# Nanobody variants against a Pseudovibrio phage tail assembly protein

The target was a phage tail assembly protein from Pseudovibrio, or possibly one domain of it: MNQITVKLQVPVEHDGRTYNELVFREPTVADMITAEKFEKETLESNAVLLAAMADVSLPVIKRLKVYDYNACDTLTVPLFLPPDKRPGEGEDPNVEAVTEKP

The starting nanobody, numbered sequentially along its chain, was: EVQLVESGGGLVQPGGSLTLSCAASGFTSIPDLTAWYRQAPGKKRELVAGINKDDFTAYMDSVKGRFTISRDNAKNSVYLQMNSLRAEDTAVYYCAAYRILGPRRGDAIDYWGQGTLVTVSS

Backbone model:
């Protein structure tokens, strides 16, 4: 399972703890269901999803500076894609990337 | 036509260093995210490091402190500096670039290079 760590330019303080980085795991359907209890494609629903992926409370995400939030949002995009995805198909003597397995 | 070409792979001793390059062409603007992946024989491909267009970076835990991703916009290239290499770093390394189409999660167009082999062996 892929995890990535995003280092924050401005640490977040919440509930007596300092967050200098956030560690995001691959999202699950449960994470998406939790986020979809909010209006879809809103800043808040996406913040809920990021909080779930990082196993932090929502206020941690809400206290991020915008540029740190945008970094988390963009750098986690690959976690939504299959871990192995080929750019092409068919049998080819050259090695092809494999991003998903049946 | 968008193309990504990796280079810099090779054979290196444990503890050694390599720099991988990912040269991009055909993009009209800097990709929203460029990432390095690796795939060892018999293993799933794994995300190694990423850099967004604002130079924010992210790393998988096993490479933090040893690998550094960077970008040179003048050369349309992204680099992966790999230090303190270990046998478990042996893999084909792939460069991928992403265009993020909107705010929805995973709504992106991905482009991939052909891969470059890194072998860490005594």
């Amino acid at each position: 399972m892929n995890q990535i760590t995003v280092k924050l330019q401005v640490p977040v303080e919440h509930d007596g703890r300092t967050y200098n980085e956030l560690v995001f795991r691959e999202p699950t359907v449960a994470d998406m269901i939790t986020a979809e209890k909010f209006e879809k494609e809103t800043l808040e629903s996406n913040a809920v999803l990021l909080a779930a992926m990082a196993d932090v409370s929502l206020p941690v995400i809400k206290r991020l500076k915008v540029y740190d939030y945008n970094a988390c949002d963009t750098l986690t995009v690959p976690l939504f894609l299959p871990p192995d995805k080929r750019p092409g198909e068919g049998e080819d003597p050259n090695v092809e990337a494999v991003t998903e397995k049946p | 036509e968008v193309q990504l070409v990796e280079s810099g792979g090779g054979l290196v001793q444990p503890g050694g260093s390599l720099t991988l390059s990912c040269a991009a062409s055909g993009f009209t603007s800097i990709p929203d995210l460029t990432a390095w992946y690796r795939q060892a024989p018999g293993k799933k491909r794994e995300l190694v490091a990423g850099i967004n267009k604002d130079d924010f970076t992210a790393y998988m835990d096993s490479v933090k402190g040893r690998f550094t991703i960077s970008r040179d916009n003048a050369k349309n290239s992204v680099y992966l500096q790999m230090n303190s290499l270990r046998a478990e770093d042996t893999a084909v390394y792939y460069c991928a670039a992403y265009r993020i189409l909107g705010p929805r999660r995973g709504d992106a167009i991905d482009y991939w290079g052909q891969g470059t082999l890194v072998t860490v062996s005594s």

All structures and effects on binding described here were computed predictions, not measurements.

1. Thr57Gln lengthened a CDR2 residue that only grazed the target's Thr5, Val6 and Leu75. The variant was predicted to keep the affinity of the starting design, which remained the template for further edits. Gln57 also brushed target Lys7, and the binder shifted, losing the hydrogen bond from its Asp61 to target Thr5 at no apparent cost.

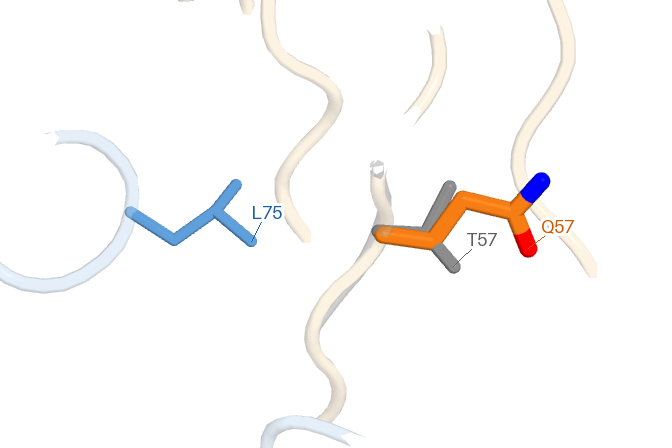
Thr57Gln beside target Leu75, with the old side chain gray, the new one orange and the target blue, as in all close-ups. Here and below, any dashes link polar atoms that lie close in one sampled model; the description keeps to bonds found in a majority of the models.

2. Arg105Gln removed the charge from a CDR3 residue that rested against target Phe80. With this edit, the binder was expected to track the template closely. In a shifted pose, Gln105 kept Phe80 and reached target Met32, while binder Asp61 again lost its hydrogen bond. The positive charge appeared dispensable, but the edit was not kept.

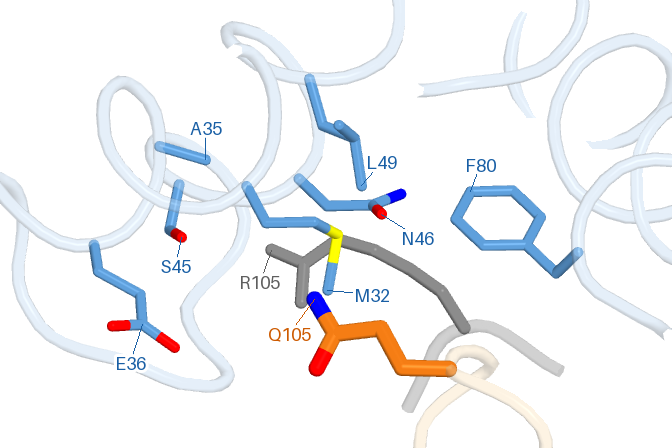
Arg105Gln among target residues including Met32, Asn46, Leu49 and Phe80.

3. Ala58Pro changed a small CDR2 residue tucked against the target's Ile4 and Leu75. Predicted engagement with the target faded. The variant could not be placed reliably, so the reason is an inference: proline may have distorted the stretch where the binder's next residue, Tyr59, made a backbone-to-backbone hydrogen bond with target Thr5.

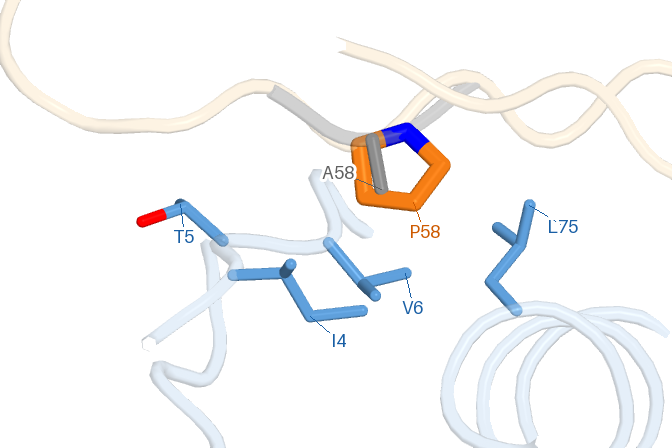
Ala58Pro laid onto the template's pose, with target Ile4, Thr5, Val6 and Leu75.

4. Arg105Tyr put an aromatic ring in place of the arginine on target Phe80. Modelled binding stayed level, and the template was unchanged. The pose moved, and Tyr105 lay against target Met32 instead of Phe80, apparently an even exchange of nonpolar contacts.

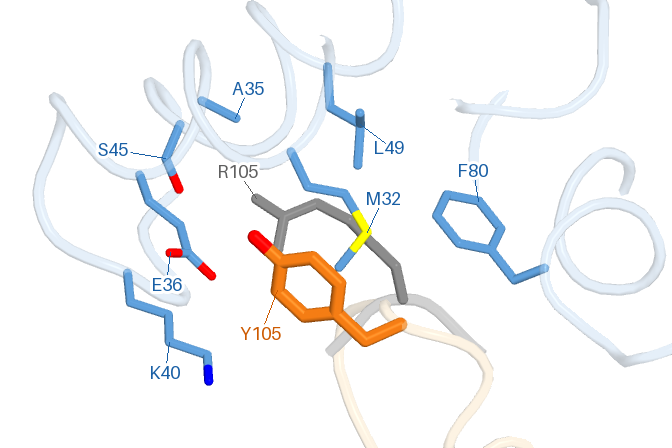
Arg105Tyr with nearby target residues, including Met32, Leu49 and Phe80.

5. Tyr59His/Tyr98Trp/Arg104Asn/Arg105Asn altered CDR2 and CDR3 together. Binder Tyr59 had paired with the backbone of target Thr5, and Tyr98 had covered target Pro78 and Leu81. Arg104 had skimmed target Glu36 and Glu41, while Arg105 had met target Phe80. The variant was predicted to lose affinity. No dependable pose emerged, and the loss could not be assigned to any one edit.

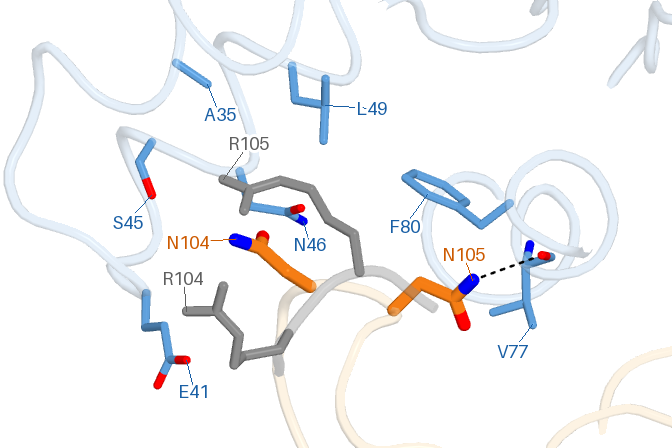
The Arg104Asn/Arg105Asn edits near target Glu41, Asn46, Val77 and Phe80.

6. Ile100Thr made a CDR3 residue smaller and more polar where it touched Thr74 and Val77 on a target helix. With this edit included, the binder was expected to underperform the template. Its placement was uncertain, but threonine may have been too short to cover Val77.

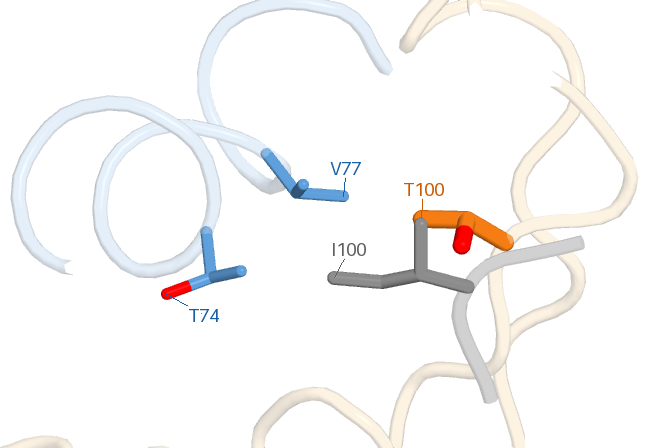
Ile100Thr opposite target Thr74 and Val77.

7. Leu33Phe enlarged the CDR1 residue that sat against target Leu75 and Pro78. Engagement weakened in the prediction. There was no trustworthy pose to inspect, though a rigid ring may have been too bulky for the space that leucine occupied.

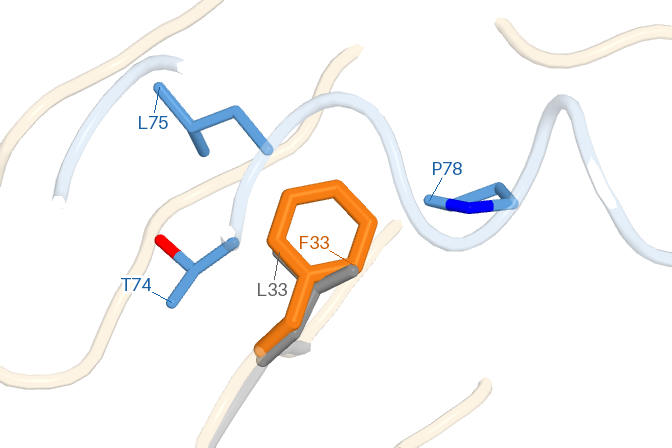
Leu33Phe with target Thr74, Leu75 and Pro78.

8. Arg104Gly removed a CDR3 side chain that made only glancing contact with target Glu36 and Glu41. Computed binding held level, and the edit was not carried forward. Gly104 had no persistent partner, and the bond from binder Asp61 to target Thr5 disappeared. The arginine seemed to contribute little in this template, despite the nearby acids.

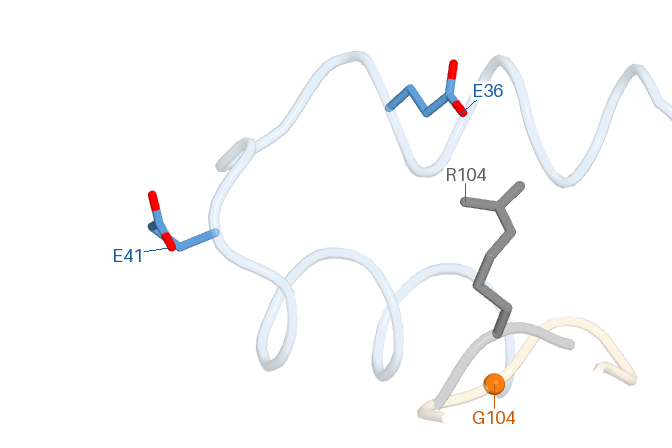
Arg104Gly near target Glu36 and Glu41.

9. Asn52Trp replaced a CDR2 residue that hydrogen-bonded to target Thr74. The variant was predicted to lose a great deal of affinity. It could not be positioned with confidence; the large indole probably found no room against the helix, besides giving up the asparagine's bond.

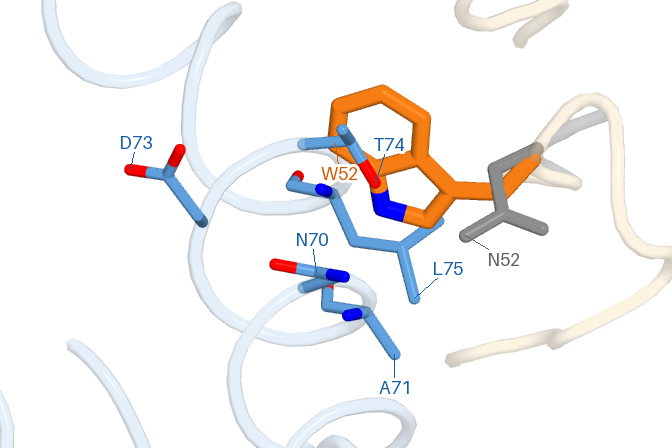
Asn52Trp laid onto the template's pose, with target residues including Ala71, Thr74 and Leu75.

10. Phe56Ile exchanged a CDR2 ring, which contacted target Gln9, Tyr67 and Ala71, for a branched aliphatic side chain. Carrying this edit, the binder was expected to fall short of the template. The new contacts could not be established, but isoleucine plausibly lacked the reach and flat face to span that patch.

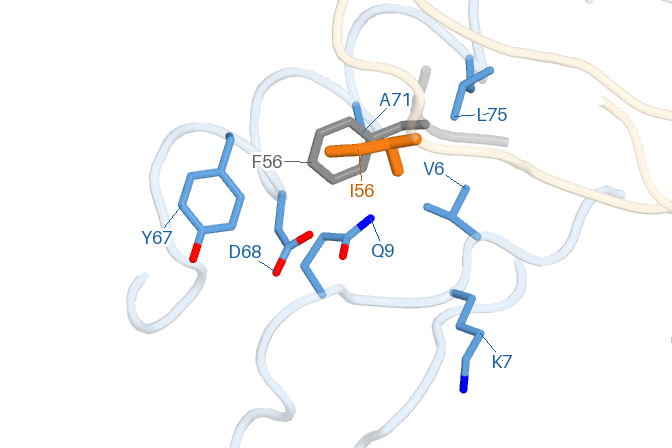
Phe56Ile among target residues including Gln9, Tyr67 and Ala71.

11. Asn52Thr put a short, branched side chain in place of the amide bonded to target Thr74. Predicted engagement intensified greatly, and this variant became the template. Thr52 nestled against target Thr74 and Leu75. As the binder repositioned, its framework Leu47 gained a backbone hydrogen bond to target Asn2, and its Asp61 lost the one to target Thr5. A compact side chain with a methyl group probably suited this partly nonpolar helix face better than the amide had.

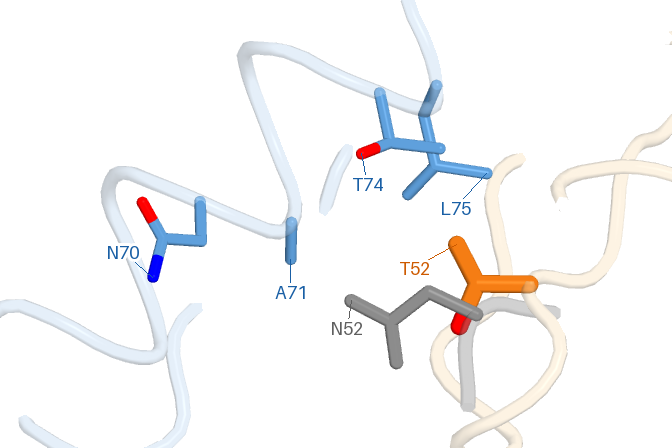
Asn52Thr with target Asn70, Ala71, Thr74 and Leu75.

12. Tyr98Asn shortened the CDR3 residue lying across target Pro78 and Leu81. Modelled binding dropped sharply from that of the new template. Asn98 made no lasting contact, and in the altered pose binder Leu33 left target Leu75 while binder Leu47 lost its bond to target Asn2. The ring therefore seemed both to cover a nonpolar patch and to steady the wider interface.

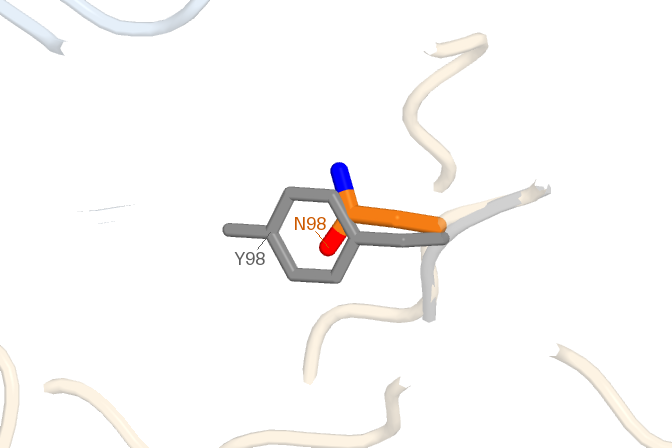
Tyr98Asn with the template laid onto the variant's pose and no target residue within drawing range.

13. Arg105Pro changed a CDR3 residue that, in this template, hydrogen-bonded to target Asn46 as well as touching Phe80. The variant was predicted to gain affinity and became the template, with Thr52 retained. The pose adjusted, and Pro105 settled against target Leu49 and Phe80. Its nonpolar ring probably matched those side chains and may have stiffened the loop. Glutamine and tyrosine would have offered no such restraint, although they were tried on an earlier template.

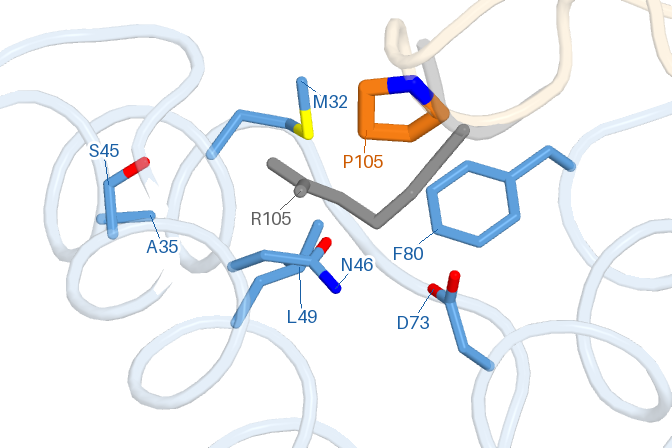
Arg105Pro among target residues including Asn46, Leu49 and Phe80.

14. Ile30Asp/Tyr98Ile/Ile100Pro/Ala108Val combined edits in CDR1 and CDR3. Binder Ile30 had no stable contact, Tyr98 lay on target Pro78 and Leu81, Ile100 met target Thr74 and Val77, and Ala108 just reached Val77. With these edits, the binder was expected to underperform the template. Asp30 stayed out of contact, while Ile98 and Pro100 only skimmed the target. Binder Val108 and Lys44 picked up target Leu81 and Pro83, respectively, but binder Leu33 lost target Leu75, Ala58 lost target Val6, and Leu47 lost its bond to target Asn2. Removing Tyr98 was a plausible cause, given variant 12, but it was not isolated here.

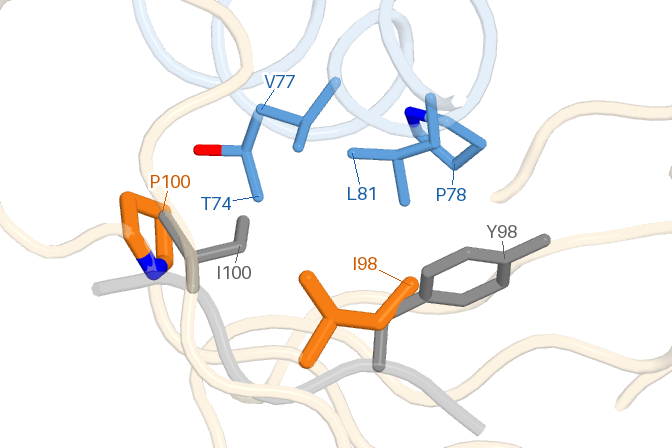
The Tyr98Ile/Ile100Pro edits with target Thr74, Val77, Pro78 and Leu81.

15. Ala58Gly/Arg99Val/Ile100Arg/Gly102Ser spanned CDR2 and CDR3. Binder Ala58 had fitted against target Ile4, Val6 and Leu75, and Ile100 against target Thr74 and Val77; Arg99 and Gly102 had no regular partners. Computed engagement intensified, and all four edits passed into the template. Arg100 formed a salt bridge with target Asp73 while still lying against Val77, and in the shifted pose binder Tyr98 also reached Val77. Gly58 lightly touched target Ile4, Thr5 and Leu75, whereas Val99 and Ser102 made no consistent contact. Arginine's long aliphatic stem and charged tip offered an attractive explanation, but no edit was tested separately.

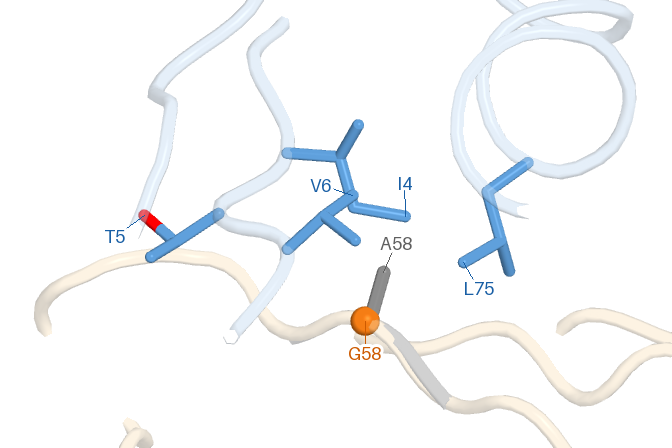
The Ala58Gly edit beside target Ile4, Thr5, Val6 and Leu75.

16. Phe56Val shrank the CDR2 residue that now rested on target Tyr67 and Ala71. Predicted binding dropped steeply. Val56 kept Ala71 but no longer lay against Tyr67, suggesting that the contact between the aromatic rings mattered considerably.

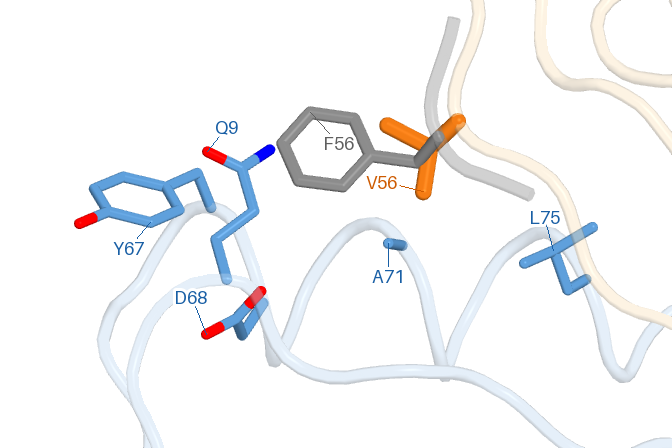
Phe56Val with target Gln9, Tyr67, Asp68, Ala71 and Leu75.

17. Gly58Lys introduced a long, charged side chain where glycine had brushed target Ile4, Thr5 and Leu75. The variant was predicted to suffer a large loss of affinity. Lys58 pressed against Ile4 and Leu75 and hydrogen-bonded to the Thr5 backbone, which looked favorable locally. However, the binder moved, taking its framework Tyr37 and Arg45 off target Pro83 and breaking the bond from its Leu47 to target Asn2. Making room for lysine probably levered the framework away.

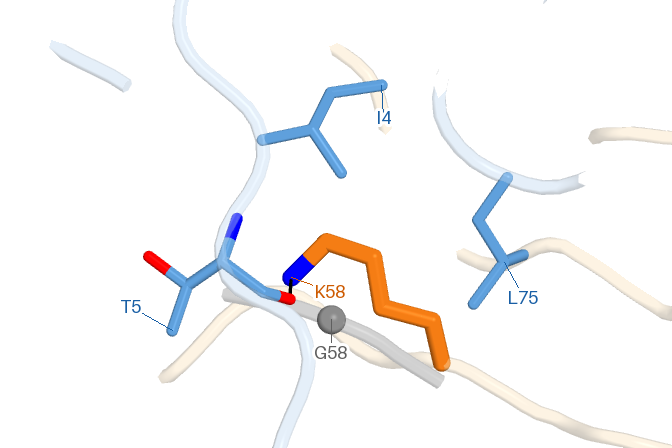
Gly58Lys with target Ile4, Thr5 and Leu75.

18. Tyr98Ala cut back the CDR3 side chain that now covered target Val77, Pro78 and Leu81. With this edit, the binder was expected to fall far below the template. Ala98 had no sustained contact, and the pose changed: binder Leu33 came off target Leu75, and Tyr37 and Arg45 came off target Pro83. New contacts from binder Lys44 to target Pro83, and from binder Met60 to target Asn2 and Gln3, evidently did not compensate. As with asparagine, losing the ring seemed to unsettle the interface well beyond its own site.

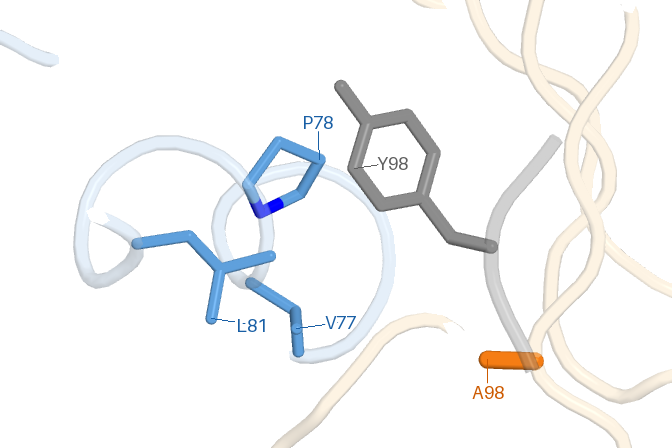
Tyr98Ala opposite target Val77, Pro78 and Leu81.

19. Phe56Ile, now made on the current template, replaced the ring touching target Tyr67 and Ala71. Modelled engagement faded markedly. Like valine, Ile56 held Ala71 but lost Tyr67, and binder Arg104 also lost its packing against target Glu41. Together with variants 10 and 16, this suggested that hydrophobicity alone was insufficient at position 56.

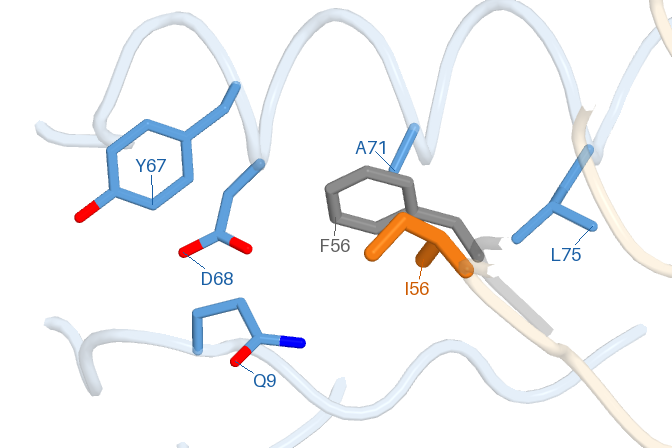
Phe56Ile with target Gln9, Tyr67, Asp68, Ala71 and Leu75.

The best design overall was variant 15, which carried Asn52Thr/Ala58Gly/Arg99Val/Ile100Arg/Gly102Ser/Arg105Pro. It was predicted to bind far better than the starting nanobody, and its interface was modelled with confidence.

Its sequence was: EVQLVESGGGLVQPGGSLTLSCAASGFTSIPDLTAWYRQAPGKKRELVAGITKDDFTGYMDSVKGRFTISRDNAKNSVYLQMNSLRAEDTAVYYCAAYVRLSPRPGDAIDYWGQGTLVTVSS

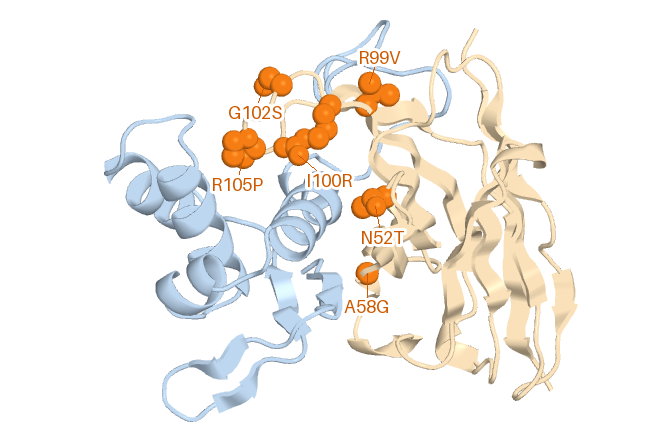
The whole final complex, with the target pale blue, the binder pale orange and the side chains that differ from the start as orange spheres.

Against this target, the predictions favored close, mostly nonpolar coverage of the helical surface from Tyr67 to Phe80. The clearest preferences were for the binder's aromatic Phe56 against target Tyr67 and Ala71, its aromatic Tyr98 across target Val77, Pro78 and Leu81, and its compact Thr52 against target Thr74 and Leu75. They also favored leucine over phenylalanine at binder position 33, and proline at 105 beside target Leu49 and Phe80. Position 100 seemed to need a side chain long enough to cover target Val77. Arginine there also reached target Asp73, although it, like Gly58, was favored only within a group of edits.

Around that core, the favored model paired the backbone of binder Tyr59 with target Thr5, bonded binder Leu47 to target Asn2, and set the framework's Tyr37, Arg45 and Trp112 against target Pro83. Binder Arg45, Lys64, Arg104 and Asp110 formed salt bridges with target Asp84, Glu21, Glu41 and Lys85, respectively, though the value of each was not isolated. The predictions argued against great bulk at binder position 52, proline or lysine at 58, and loss of either ring at 56 or 98. They favored keeping the whole binder seated over adding a local contact that displaced the rest.